# Fitting a minibinder to a Desulfovibrio HdeA/HdeB family protein

How do you cover a patch of small nonpolar side chains while also accommodating the charges around it? This site on an HdeA/HdeB family protein from Desulfovibrio poses that problem. Its alanines, isoleucine, valine, leucine and prolines lie among glutamates, threonines and a lysine.

Target sequence: MKKLLLLCFLAFSLTGPALADEKIDPAAFICAELVALPTTPFEALQIDGYASAAIGNTVADPQIMALLLEQVYLACQTEPTEKVLTFWQEIRKTMPNTDESPWRADKTTCGDYSANEEDGSGFVIWLDGYNRQKSGKPASVLESDATLNAFLKSCADQPKTLLLDVLGKNAK

Starting binder, 74 residues: NELEKKEEQPEKIVELKDLIERAKKGEVPIEEVLEELESIFKDKLEEKKDSPEYGEALERLERFKRKIINLLNQ

Predicted complex (target, then binder):
């Protein structure tokens, strides 16, 4: 389980072009889709970021992802036409964070991201989902390679600025 | 009613998943996958026909269809 969580977080955060092509709409995701198609770590991270913003959770917690996904799958199997987000939000509320993750929407700066880029790429995907909920707009830094690169360059110039704030200014 | 609903829905999702995998291999036409998808949604869409949720449900179905078409045309 720990290895699967780590591989999920790391394996799908490797390339910018692939990340930019995989933007999803967490609010439109349906249960039949989640159950019938393999859910990618990219999709799960964006959904969890979006759901977390909606319920007031600022922590990206990779240690609970496998259990959370399993419970959402179980709920979705009996309701294929319902929104995944409805079950995701309800179930996420019941799961306390298991560890003090450094990945926090309200604290992680661009400098913190730069210091841990290997693990931080998954947090950017999560935070992109978080920002879409908070802003109420479909804007994303994953819209294109150019948008993602502009965000990363802007972040590198502002190490003390909150990662979420730079992401919000660069999302399109 | 609810018992029938529960038993039918899990079985249809498993069948849809299997059809998608077969269609990726060229064993099943994409039209059969889309027909099964519409079968899963048929009763739920009919329940929502006169509600504000109908438009949203149609949008979700269309988005999922496009995703399947894109997946299978690769």

The binder meets the site mainly through helices 2, 3 and 4. Each round makes one mutation in the parent, the best design so far. Structures and outcomes alike are computed rather than measured, with every effect drawn from a comparison of predicted interfaces.

## Helices 4 and 2, facing target I30, A36 and L37

Round 1. What does F64L, an exchange of an aromatic ring for a branched chain, do in helix 4?

Result: It is predicted to be harmless, and the parent stays. Binder F64 rests against target I30, A32, E33 and L37. Leucine keeps all but I30, while binder I68 gains contact with target L37, so the ring itself appears dispensable.

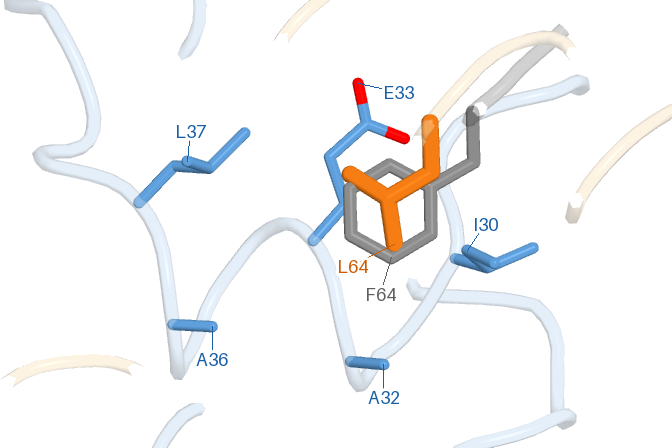
F64L is shown with the old side chain in gray, the new in orange, and target I30, A32, E33, A36 and L37 in blue. These views use one predicted model apiece and draw its polar contacts as dashes; the discussion ignores those that don't recur across predictions.

Round 2. How does R60Y, which removes a charge from helix 4, fare?

Result: Predicted affinity is about the same, so R60 remains. Both side chains touch target A28, I30 and K83. Tyrosine takes away a positive charge close to K83, and the lack of benefit suggests that this repulsion is minor or offset by something else.

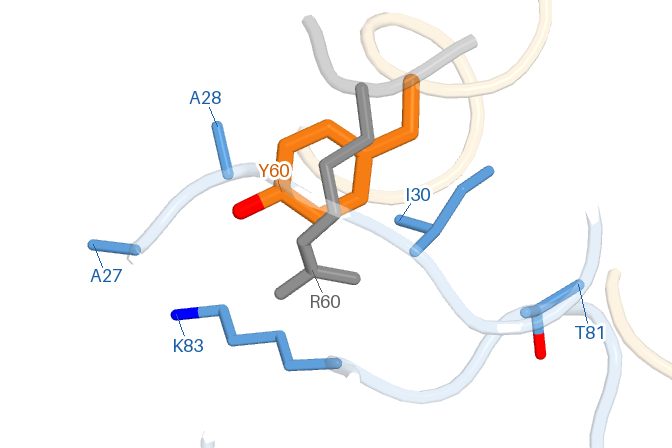
R60Y is shown with target A27, A28, I30, T81 and K83.

Round 3. What follows when K17Y puts a ring on helix 2?

Result: The calculation disfavors it. Binder K17 lies against target A36, whereas the tyrosine variant cannot be placed with confidence. A slim, flexible chain may fit here more easily than a broad ring.

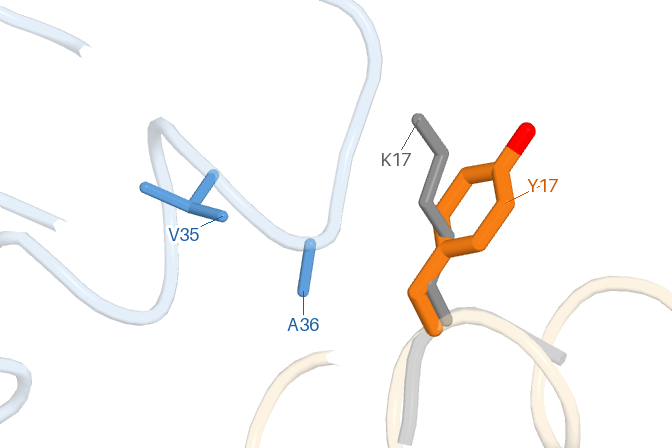
K17Y is overlaid on the parent's pose beside target V35 and A36.

Round 4. What is the effect of F64R, which adds a charge to helix 4?

Result: Predicted affinity decreases. Arginine could in principle pair with target E33, but no reliable binding arrangement emerges. The cost of shielding its charge from water between target I30 and L37 probably outweighs any attraction.

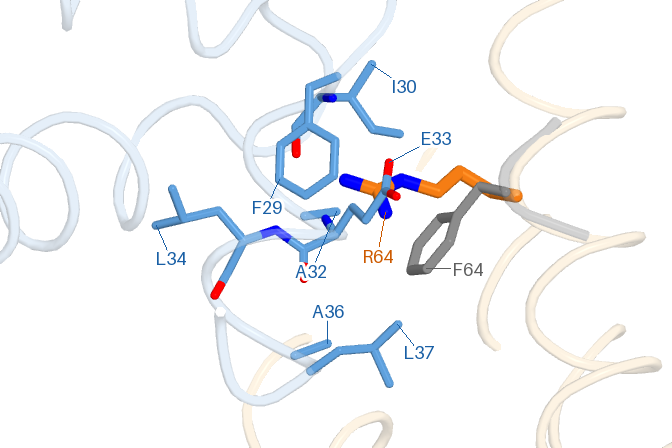
F64R is overlaid on the parent's pose among target residues including I30, A32, E33 and L37.

Round 5. And what does arginine do in helix 2, as L16R?

Result: This mutation is computed to be unfavorable. Binder L16 makes a nonpolar contact with target A36, and with arginine the binder's placement becomes uncertain. Alanine's methyl group offers a charge no partner, which may explain the loss.

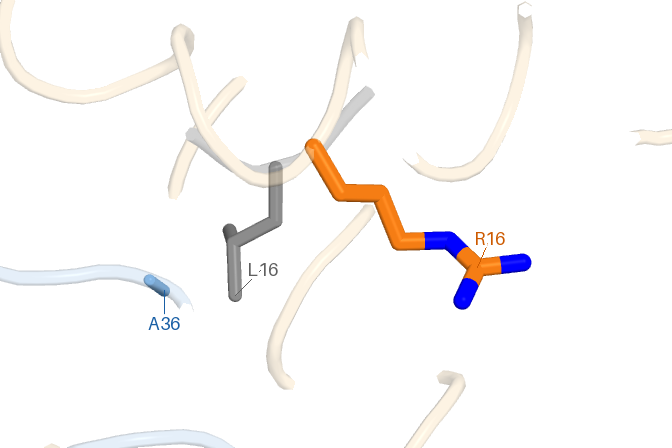
L16R is overlaid on the parent's pose next to target A36.

## Along helices 3 and 4

Round 6. Does S39D, an added acid on helix 3, change anything?

Result: The calculation is indifferent, and S39 is retained. Neither serine nor aspartate keeps a consistent contact with the target, so the new charge presumably has little to act on.

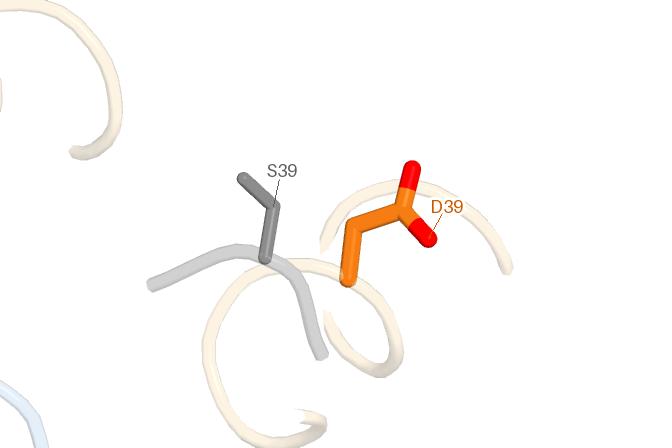
S39D is shown with no target residue near enough to draw.

Round 7. What happens with L71P, toward the end of helix 4?

Result: It is predicted to be harmful. Binder L71 only grazes target L37, yet the variant has no dependable pose. Proline lacks the backbone hydrogen that helices use for bonding, so it may distort the helix carrying binder F64 and K67.

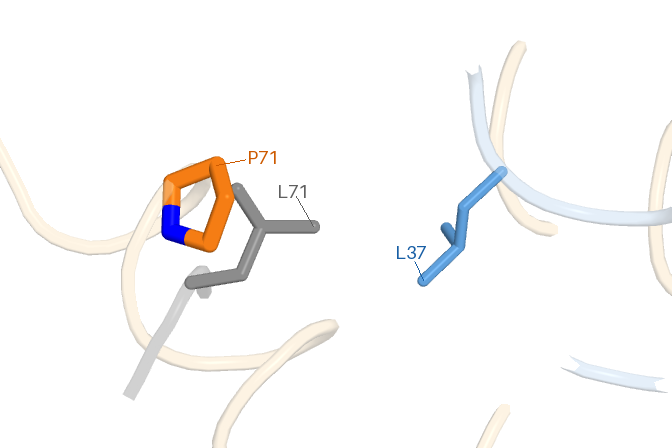
L71P is shown beside target L37.

Round 8. How does R63K, one positive side chain for another in helix 4, compare?

Result: Predicted affinity holds roughly level, and the parent keeps R63. Arginine touches target A28, hydrogen-bonds to its backbone and forms a salt bridge with target E33. Lysine maintains none of these, although binder K44 gains contact with target P80. Such polar bonds may add little because water competes for them.

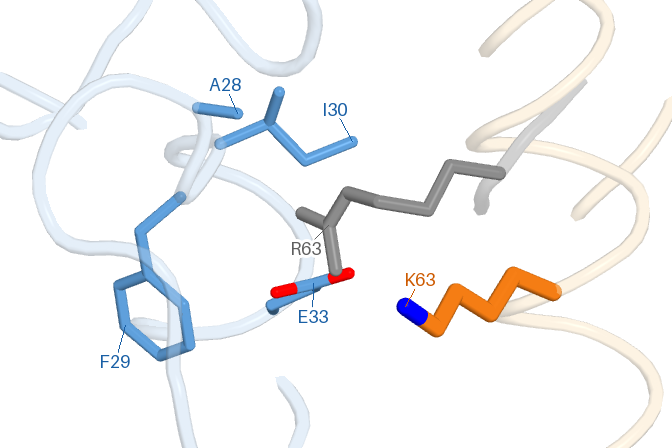
R63K is shown with target A28, F29, I30 and E33.

Round 9. What comes of F64Q, which offers a polar but uncharged side chain?

Result: It is disfavored by the calculation. Phenylalanine's packing across target I30, A32, E33 and L37 gives way to a poorly defined complex. Taken with arginine, this suggests that polarity is costly here even without a charge.

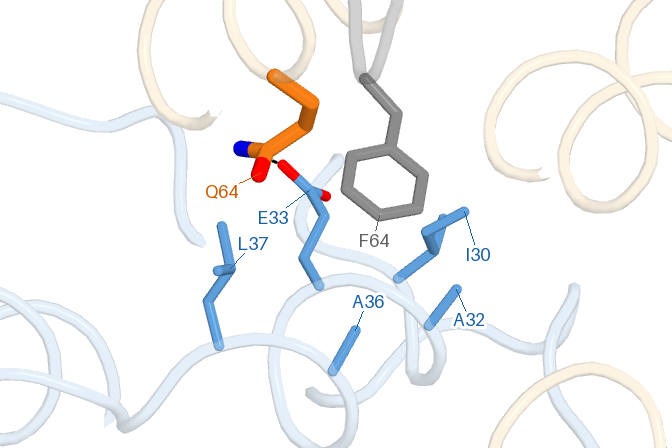
F64Q is shown with target I30, A32, E33, A36 and L37.

Round 10. How does the shorter amide of F64N behave?

Result: Predicted affinity falls relative to the parent, and no trustworthy pose is found. Asparagine is close to leucine in size, so their different outcomes point to a need for nonpolar surface against target A32 and L37.

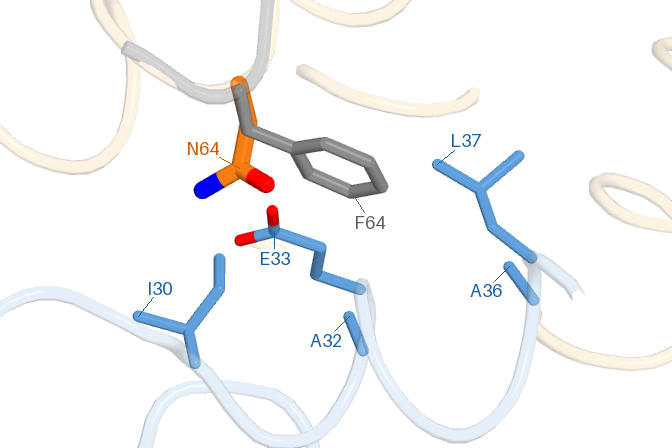
F64N is overlaid on the parent's pose with target I30, A32, E33, A36 and L37.

Round 11. What about the larger aromatic group of F64W?

Result: Tryptophan is computed to be unfavorable. The variant lacks a convincing placement, so its contacts cannot be read. The space between target I30 and L37 accepts phenylalanine or leucine but may not suit a bulky double ring.

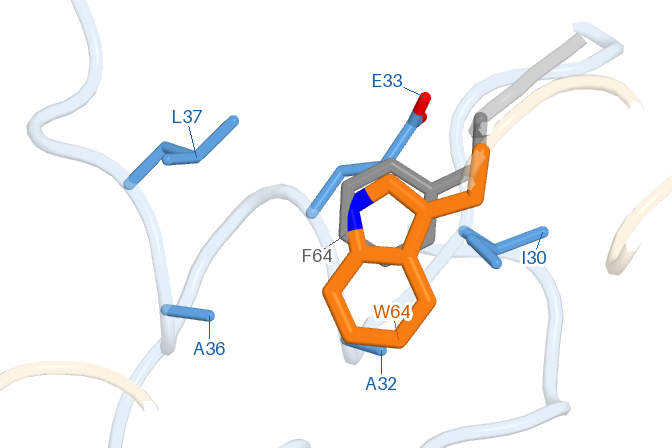
F64W is shown with target I30, A32, E33, A36 and L37.

## Around target Q77, P80 and T81

Round 12. What does trimming one carbon from helix 3 with I40V do?

Result: The trim is predicted to be harmless but brings no gain, so the starting design is still the parent. Both side chains reach target P80, and the extra carbon seems unimportant.

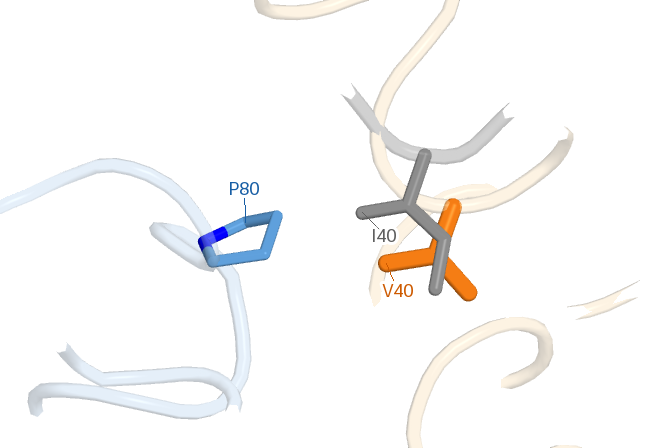
I40V is shown against target P80.

Round 13. How does Q9K, in the loop before helix 2, play out?

Result: Predicted affinity increases, and this variant becomes the parent. Binder Q9 touches target P80, whereas lysine has no lasting partner, and binder E11 now meets target Q77. The contacts do not clearly explain the gain. Lysine might shift the loop or be drawn from a distance toward the target's glutamates.

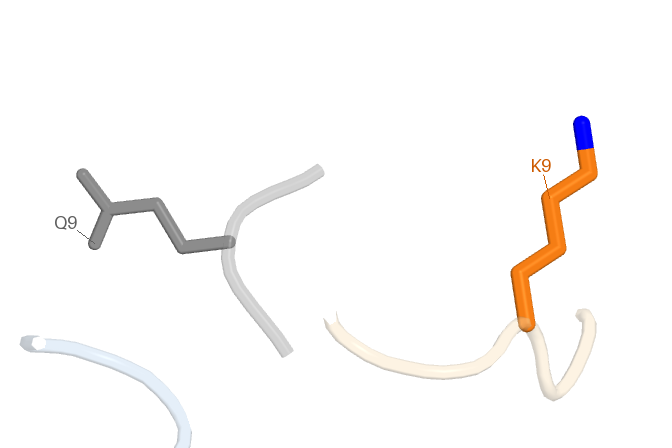
Q9K is shown with the earlier binder overlaid on the variant's pose and no target residue near enough to draw.

Round 14. What happens when I13E places an acid in helix 2?

Result: The mutation is predicted to be harmful, and I13 stays. In the parent, it nestles among target A32, V35, A36, Q77 and P80, while the glutamate variant cannot be positioned reliably. Burying a carboxylate in these largely nonpolar surroundings is probably expensive.

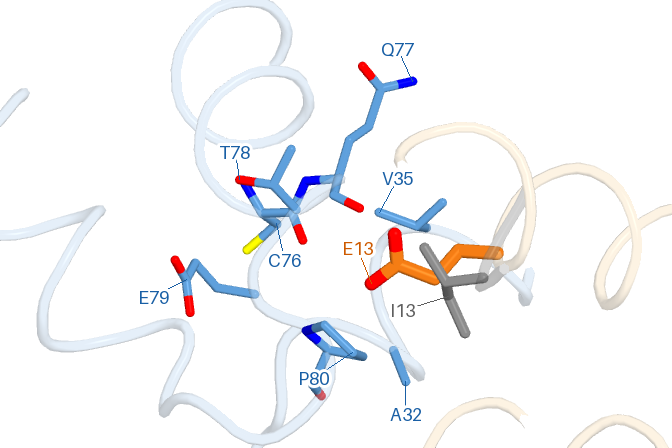
I13E is shown among target residues including A32, V35, Q77, E79 and P80.

Round 15. What does F41M, a flexible chain in place of a ring, do in helix 3?

Result: It is strongly favored by the calculation and joins Q9K in the parent. Methionine keeps phenylalanine's contacts with target I30, A32 and T81 and adds P80. Elsewhere, binder V14 gains target V35, binder K44 gains P80 and binder L45 gains T81, while binder I13 loses target A36 and binder I40 loses P80. A nonpolar chain that can bend may let both helices settle into a better fit.

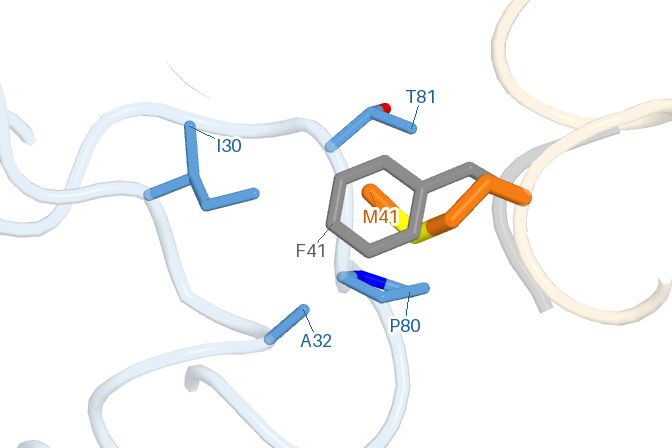
F41M is shown with the earlier binder overlaid on the variant's pose, beside target I30, A32, P80 and T81.

Round 16. With M41 in place, what is the effect of K9Q, which restores the original loop residue?

Result: Predicted affinity decreases sharply, so K9 is kept. Neither residue holds a steady contact with the target here. Even so, binder V14 loses target V35, binder M41 loses target A32 and binder R63 loses its salt bridge to target E33, while binder I40 regains target P80. Lysine seems to support the interface indirectly, by a route these contacts do not reveal.

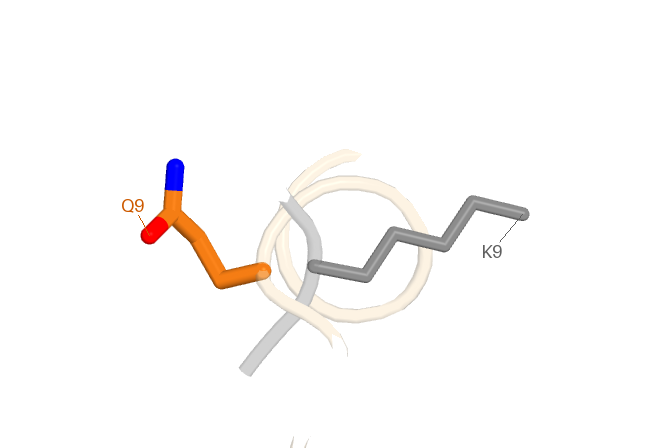
K9Q is shown with no target residue within drawing distance.

## The interface as a whole

The best design is Q9K+F41M. The calculation favors it over the start by a large margin, although its modelled interface is only moderately confident.

Final sequence: NELEKKEEKPEKIVELKDLIERAKKGEVPIEEVLEELESIMKDKLEEKKDSPEYGEALERLERFKRKIINLLNQ

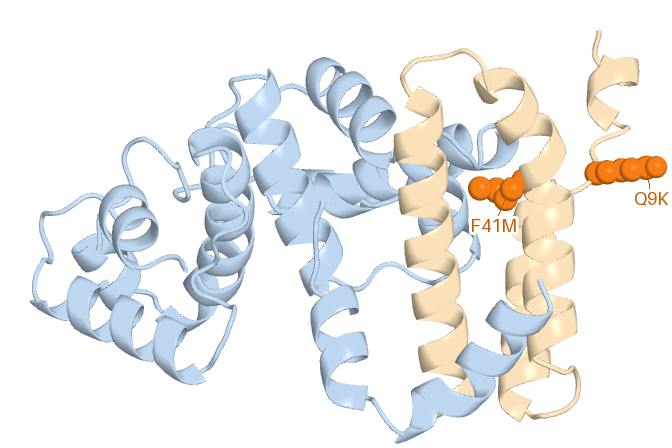
The whole complex is shown with the target in pale blue, the binder in pale orange and the Q9K+F41M side chains as orange spheres.

The predictions favor a nonpolar center of carefully matched shape. Binder position 64 takes phenylalanine or leucine against target A32 and L37, and position 41 does much better with methionine than phenylalanine between target I30 and T81. Binder I13 and L16 cover target V35 and A36 respectively, and each is preferred to the charged replacement tried.

Around that center, the predictions favor lysine over glutamine at binder position 9, despite its lack of a direct partner. The final model also pairs binder K44 with target E79, binder K48 with target E82, and binder K67 with target E33 and E43, although no round tests these salt bridges. Binder positions 39, 40, 60 and 63 each tolerate the one substitution tried.

The changes to avoid, according to the calculation, are polar or oversized side chains at binder position 64, an acid at 13, arginine at 16, tyrosine at 17 and proline at 71 in helix 4.